# Fitting a minibinder to a bacterial nitrogen starvation response protein

A glycine in one of the target's helices gives this site its character: with no side chain of its own, it lets a binder's aromatic rings lie close to the backbone. The target is a bacterial MSMEG_0570 family nitrogen starvation response protein, and its partner is an 82-residue minibinder.

Target sequence: MPEIYFHVRWPDGVTQRCYSPSTVVEDYLVAGREYELTDFVERSRTALGIAGERVKEKFGFYCTGASDQLAQIERTAVVYAAADGAKVTVESLVNADGSRR

Starting binder: SLKNEAKSILRRIKSQLANGASKSTLLRGAKELKKFVEDKGFSENVIREASKLETMIKLYDDTPDDYSFIRFQIEYILELVN

This is the structural model for those sequences.
């Protein structure tokens, strides 16, 4: 399964290109859908965690890239935690070549 | 620069992977990267992640999942040396 990007828009309109080593993220985030801030973080944690576990099972080490991407999402979410009713929009899920999934 | 040289090695491995290069070809590239970052004194993080890339290529089964993991590791190292 090819690596995948998910493009998010934070509550103030700031966009971020997030990276997943596994398409499993498609099972948890839907393009065009808006999520409550905490729900978005929980879905991201689950998806990136599964990707990291798959790397560990096959290669014997944890995927640092997946954990770093999650840490970036978690740190950014703290910035918006005080915003009442904060929402995060998943704008797109794309392949490495930029084509939509 | 040393950063640009490391990136050049990484981009070559990425292109070889995308073009279906043999495991032995990919392994030569991974060993070249590891030796380069060790010899030129890159951070312990970069050296460790280059070693992980070599291990992933040694264990690579040509499955779509393994391809994704290796390509992601290459991209991750590219960010680390940037």
């Amino acid at each position: 399964m090819p690596e995948i990007y998910f493009h998010v828009r934070w509550p103030d309109g700031v966009t971020q290109r997030c990276y997943s080593p596994s398409t499993v993220v498609e099972d948890y985030l839907v393009a065009g859908r808006e999520y409550e801030l905490t729900d978005f973080v929980e879905r991201s944690r689950t998806a990136l965690g599964i990707a990291g576990e798959r790397v560990k099972e096959k290669f014997g080490f944890y995927c640092t890239g997946a954990s770093d991407q999650l840490a970036q999402i978690e740190r950014t979410a703290v910035v918006y935690a005080a915003a009442d009713g904060a929402k995060v929009t998943v704008e797109s899920l794309v392949n490495a070549d930029g084509s939509r999934r | 620069s040393l950063k640009n040289e490391a990136k050049s090695i990484l981009r070559r491995i990425k292109s070889q992977l995308a073009n279906g290069a043999s495991k032995s070809t990919l392994l030569r590239g991974a060993k070249e990267l590891k030796k380069f970052v060790e010899d030129k004194g890159f951070s312990e993080n970069v050296i460790r992640e280059a070693s992980k890339l070599e291990t992933m290529i040694k264990l690579y089964d040509d499955t779509p999942d393994d391809y994704s993991f290796i390509r992601f590791q290459i991209e991750y190292i590219l960010e680390l040396v940037n």

That glycine, target G65, meets binder F72 and Y76 on helix 4, while binder helix 3 covers target F59 and F61. All structures and outcomes here are computed predictions, plausible but untested by experiment. Each round makes mutations in the binder, starting from the best design so far, and is compared with that design.

## The target's N-terminus and phenylalanine patch

Problem 1: Binder S68, on helix 4, rests against target P2 and E3 and hydrogen bonds to their backbone. What does S68T do?

Solution: Predicted binding is about the same, and serine stays. Threonine loses those hydrogen bonds but reaches target P21, while binder K52 gains a bond to the backbone of target Y62. These changes may offset each other.

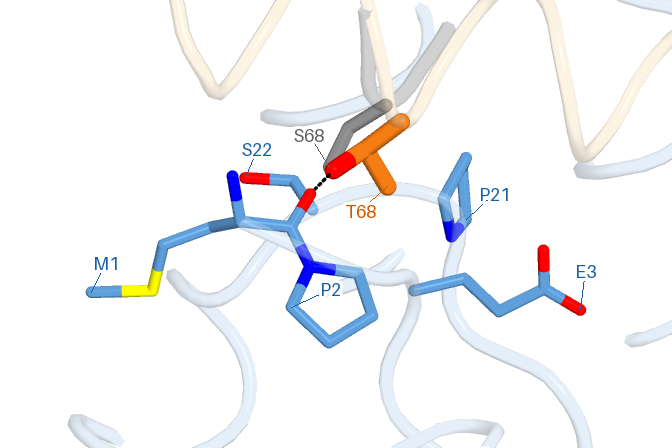
Binder S68T beside target P2, E3 and P21, with the old side chain gray, the new one orange and target residues blue. Here and below, any dashes link polar atoms that lie close in one sampled model; only those that persist from model to model count as bonds in the text.

Problem 2: Binder M56, on helix 3, lies against target F59 and F61. How does M56F fare?

Solution: The result is a large predicted loss, with no reliable placement of the binder. A rigid ring may fit poorly where flexible methionine can bend around two phenylalanines.

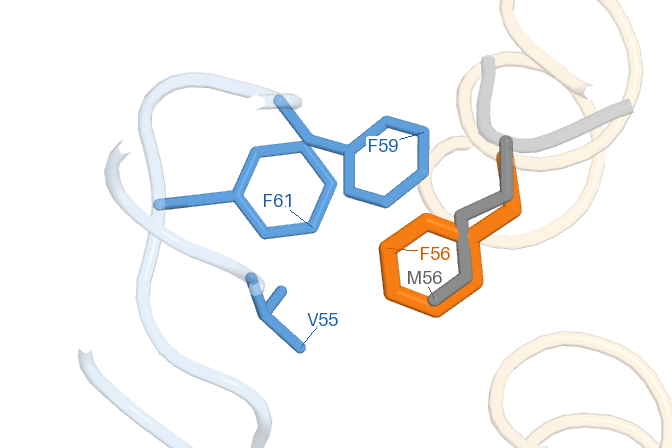
Binder M56F with target V55, F59 and F61.

Problem 3: On helix 4, binder P64 grazes target M1, while binder Y76 covers target T64, G65 and D68 and hydrogen bonds to the last. What follows from P64W+Y76K?

Solution: Predicted binding is much weaker, and the pose is uncertain. Removing the ring over the glycine is a plausible cause, though the tryptophan could also contribute.

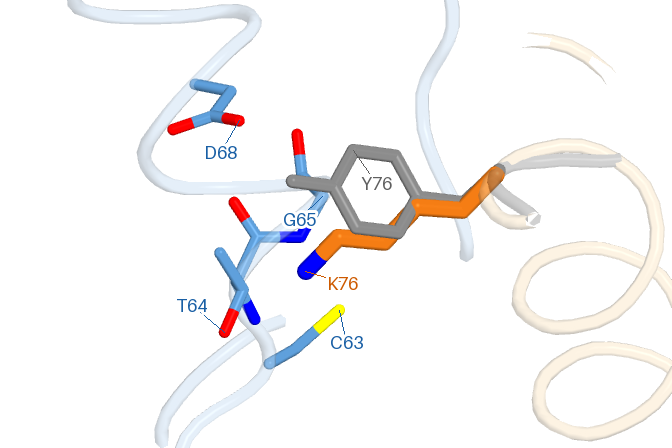
Binder Y76K, laid onto the earlier design's pose, near target T64, G65 and D68.

Problem 4: What if M56Y replaces the methionine touching target F59 and F61?

Solution: This is expected to hurt greatly, and no dependable pose emerges. Tyrosine fares like phenylalanine, suggesting that the ring's shape matters more than its hydroxyl.

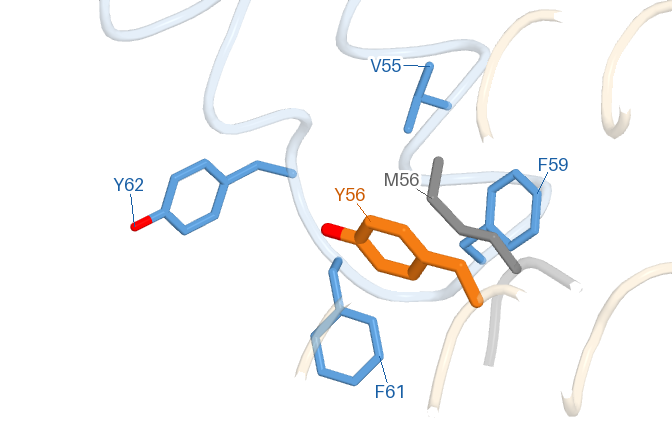
Binder M56Y among target V55, F59, F61 and Y62.

## The surface around the target's glycine

Problem 5: Binder E75, on helix 4, has no steady partner, while its neighbour Y76 lies on target T64, G65 and D68. What comes of E75R+Y76Q?

Solution: The pair gives a predicted loss and an unsettled pose. Glutamine can hydrogen bond but lacks tyrosine's broad face, which may matter here, although the arginine's effect cannot be separated out.

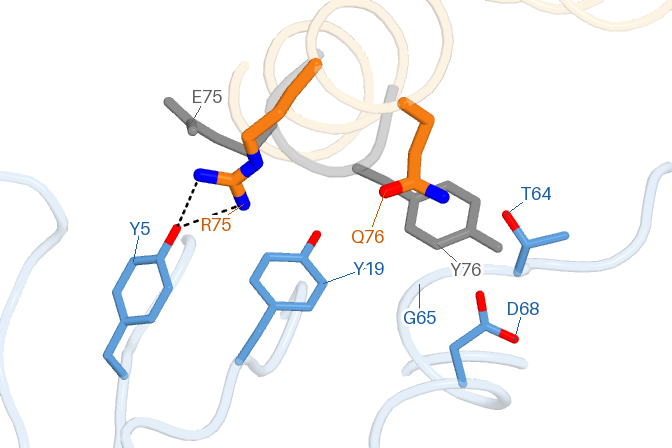
Binder E75R+Y76Q with target Y19, T64, G65 and D68.

Problem 6: Binder R71, on helix 4, forms a salt bridge with target E3, and binder F72 nestles against target Y19, P21, C63 and G65. How does R71M+F72H compare?

Solution: Predicted binding is weaker, and the new contacts cannot be trusted. The pair removes a positive charge and makes a ring more polar, either of which could be responsible.

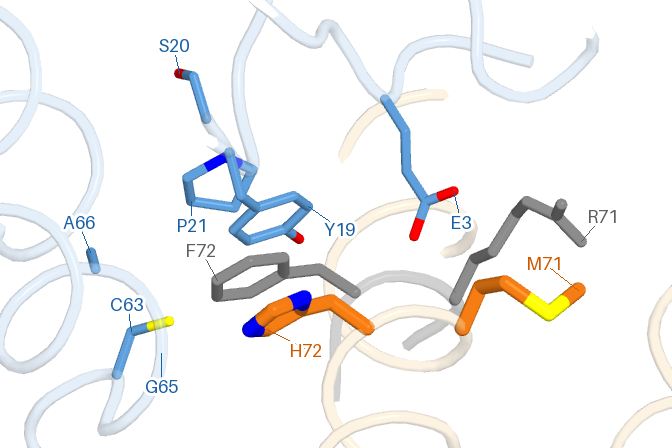
Binder R71M+F72H near target E3, Y19, P21, C63 and G65.

Problem 7: What does F72W do to the binder ring that meets target Y19, P21, C63 and G65?

Solution: The mutation is expected to hurt. The model finds no convincing arrangement, perhaps because tryptophan is too bulky for this space.

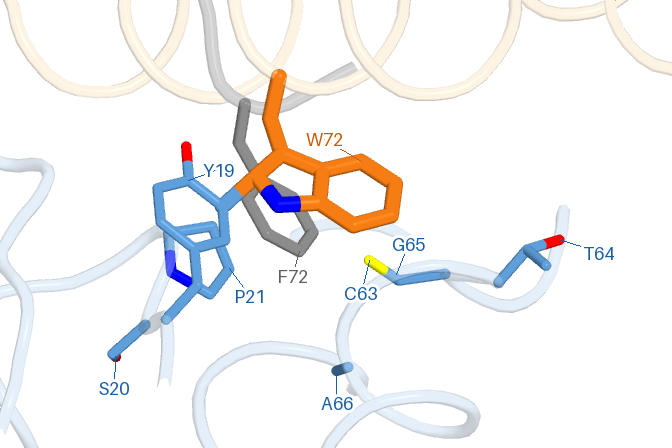
Binder F72W with target Y19, P21, C63 and G65.

Problem 8: How does F72H fare alone, against those same four target residues?

Solution: It brings a predicted loss, with no clear pose. Binder R71 is intact, so histidine is enough to do harm, probably because a polar ring suits this largely nonpolar surface less well.

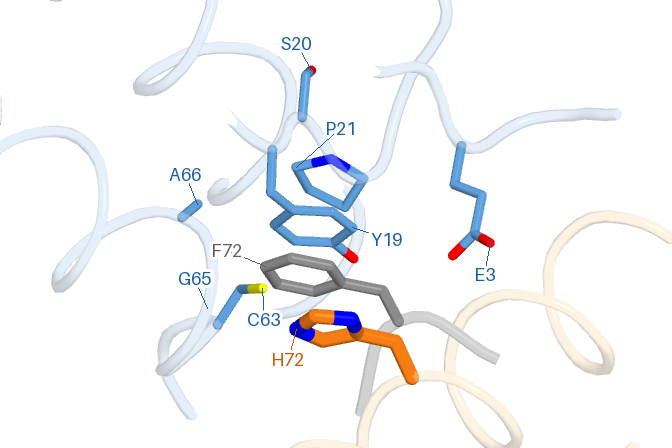
Binder F72H beside target Y19, P21, C63 and G65.

Problem 9: Binder M56 touches target F59 and F61, and binder F69, on helix 4, contacts target P21, R54, V55 and F59. What is the effect of M56R+F69I?

Solution: Predicted binding is far weaker, and the binder cannot be placed with confidence. Adding a charge and removing a ring may both disturb the hydrophobic cluster around target F59.

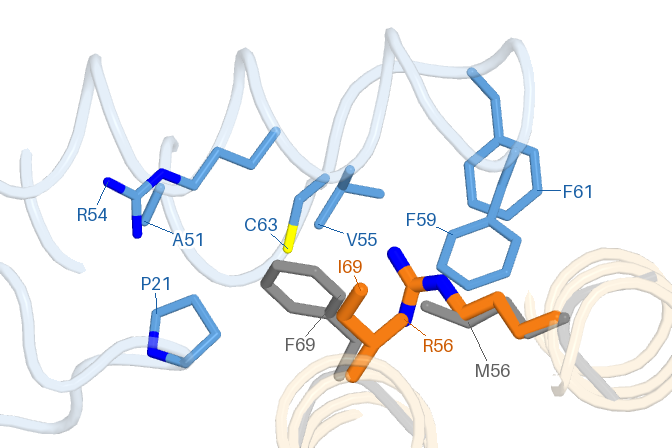
Binder M56R+F69I, laid onto the earlier design's pose, with target P21, R54, V55, F59 and F61.

## Along binder helix 4 and across to helix 3

Problem 10: Binder E79, late in helix 4, makes no lasting contact with the target. What happens with E79K?

Solution: There is a large predicted gain, and this becomes the best design so far. The lysine only brushes target Q72. Elsewhere, binder K52 gains a hydrogen bond to the backbone of target Y62, and binder F72 reaches target S20. These modest contacts hardly explain the size of the effect, but reversing the charge may favor the approach to acidic target D68.

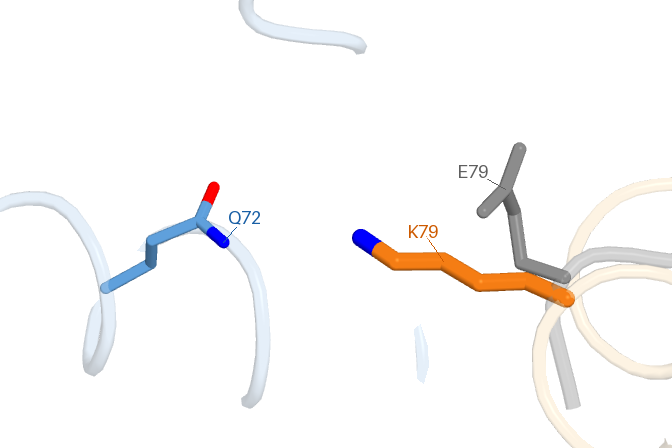
Binder E79K beside target Q72.

Problem 11: Binder K52, on helix 3, lies along target F61 and hydrogen bonds to target Y62 and T64, while binder F72 spans target Y19, S20, P21, C63 and G65. Where does K52Q+F72I lead?

Solution: It leads to a large predicted loss. Glutamine keeps only the contact with target F61, and isoleucine touches target E3, Y19 and P21 but misses S20, C63 and G65. Binder S68 and Y76 each lose a hydrogen bond too. Together, these losses appear to outweigh a new salt bridge from binder K79 to target D68.

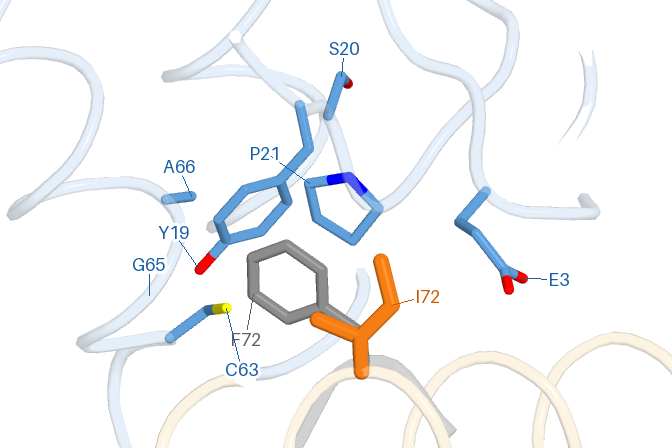
Binder F72I with target E3, Y19, P21, C63 and G65.

Problem 12: With binder M56 against target F59 and F61, and binder K79 just reaching target Q72, what does M56Y+K79T do?

Solution: It is expected to hurt badly, and the pose is unresolved. M56Y alone gives a large predicted loss in round 4, so the threonine's share is unknown.

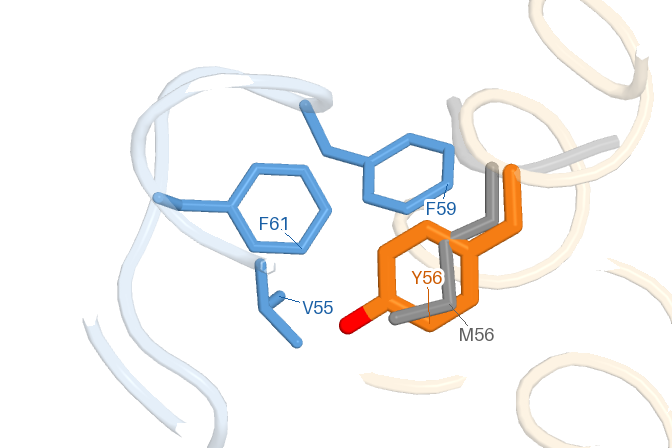
Binder M56Y near target V55, F59 and F61.

Problem 13: In the best design so far, binder E75 leans on target Y19. How does the shorter side chain of E75D fare?

Solution: Predicted binding is much weaker. Aspartate leaves target Y19 and merely skims target Y5, while binder S68 stops packing against target E3. The lost tyrosine contact is a likely contributor.

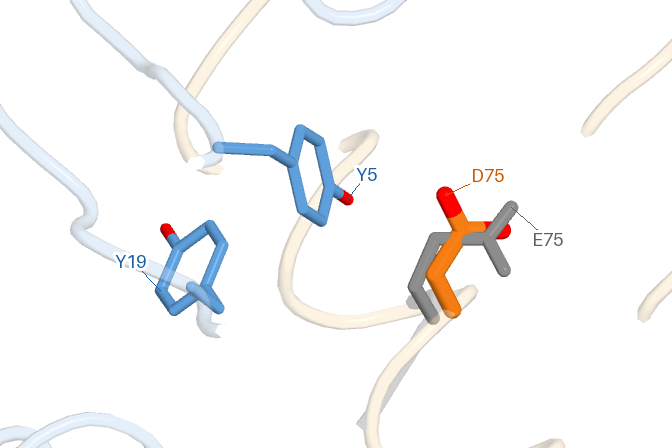
Binder E75D with target Y5 and Y19.

## The start and middle of binder helix 4

Problem 14: Binder D65 lightly touches target P2, and binder F72 sits among target Y19, S20, P21, C63 and G65. What results from D65W+F72Q?

Solution: A large predicted loss follows, without a trustworthy pose. Giving up the phenyl ring would fit the earlier results at binder position 72, but the tryptophan may add to the damage.

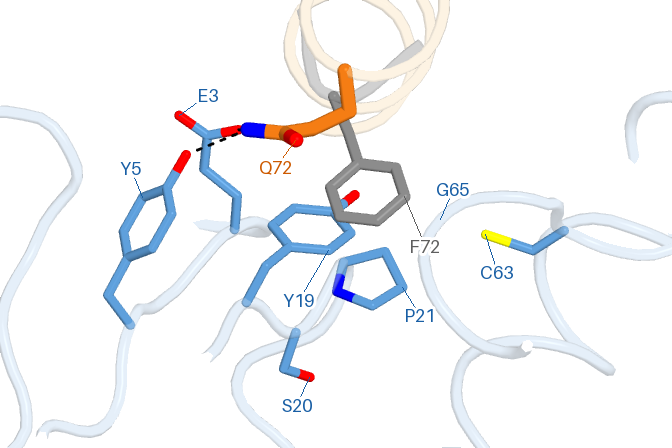
Binder F72Q among target Y19, S20, P21, C63 and G65.

Problem 15: Binder P64 now rests on target P2, which binder D65 only grazes. What does P64E+D65E change?

Solution: The pair is expected to help, and both mutations are carried forward. Binder E64 keeps the contact with target P2, and binder E65 forms a salt bridge with target R54, although binder S68 loses its packing against target E3. Glutamate's longer reach at position 65 may explain the result, but neither mutation is tested alone.

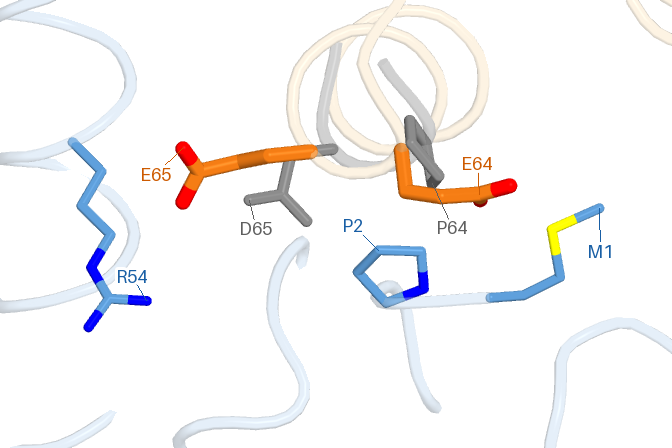
Binder P64E+D65E with target M1, P2 and R54.

Problem 16: Binder F72 still contacts target Y19, S20, P21, C63 and G65. How does F72H behave in this design?

Solution: Predicted binding is far weaker. Histidine retains only target Y19, binder K52 and S68 each lose a hydrogen bond to the target backbone, and binder F69 parts from target R54. The phenyl ring probably helps seat the surrounding interface as well.

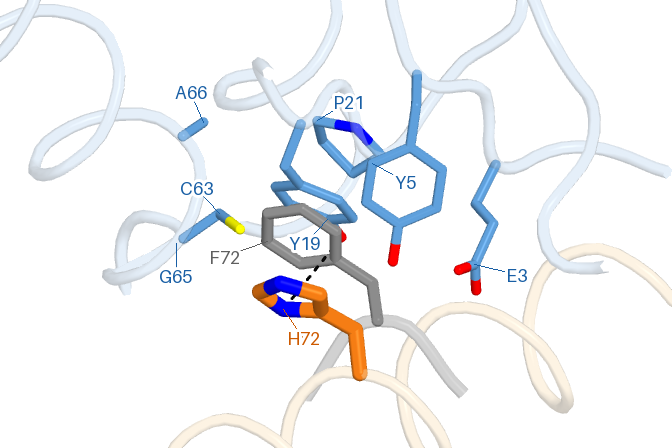
Binder F72H near target Y19, P21, C63 and G65.

Problem 17: Binder E65 pairs with target R54, and binder E75 lies against target Y19. What does E65H+E75N bring?

Solution: It brings a predicted gain, and both mutations are kept. Histidine trades the salt bridge for packing against target M1 and a hydrogen bond to its backbone. Asparagine stays on target Y19 and adds a hydrogen bond to it. Binder Y60 also meets target F59, while binder S68 loses a bond to the backbone of target P21. Either mutation could be responsible. Asparagine is about as short as aspartate, so length alone seems not to explain round 13.

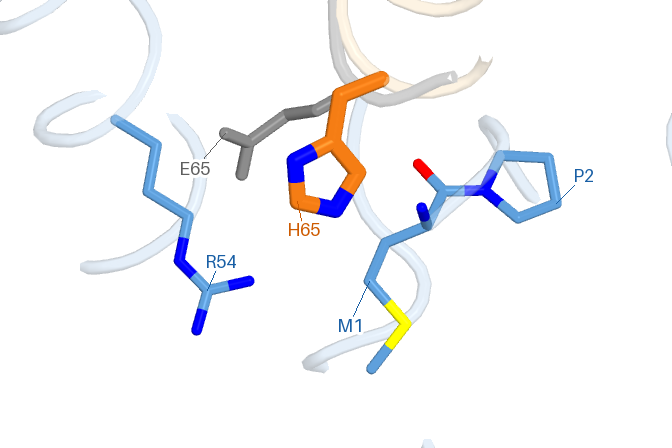
Binder E65H beside target M1, P2 and R54.

## The whole interface

The best design overall carries P64E+D65H+E75N+E79K relative to the start. Its predicted binding is much stronger, and its interface is modelled with confidence.

Final binder: SLKNEAKSILRRIKSQLANGASKSTLLRGAKELKKFVEDKGFSENVIREASKLETMIKLYDDTEHDYSFIRFQINYILKLVN

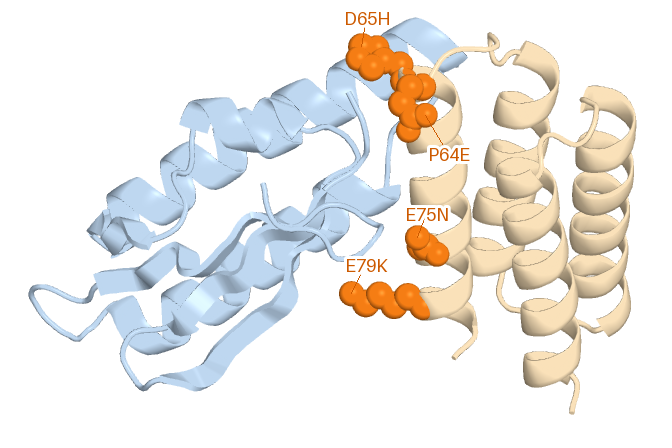
The final complex, with the target pale blue, the binder pale orange and side chains that differ from the start as orange spheres.

The predictions favor a closely fitted hydrophobic core: flexible binder M56 against target F59 and F61, binder F69 beside target V55 and F59, and binder F72 and Y76 over target G65. Single mutations support the choices at positions 56 and 72, whereas the evidence at 69 and 76 comes only from pairs.

Around that core, the favored design keeps hydrogen bonds from binder E49 and K52 to target T64, along with salt bridges from binder D61 and D66 to target K58 and from binder R71 to target E3. Lysine at binder position 79 gives the clearest predicted gain. Binder E64 and H65 near the target's N-terminus, and binder N75 on target Y19, are favored as parts of paired mutations.

The predictions argue against aromatic rings at binder position 56, larger or more polar rings at 72, and aspartate at 75. They favor keeping the core's shapes while adjusting charge and hydrogen bonding at its edges.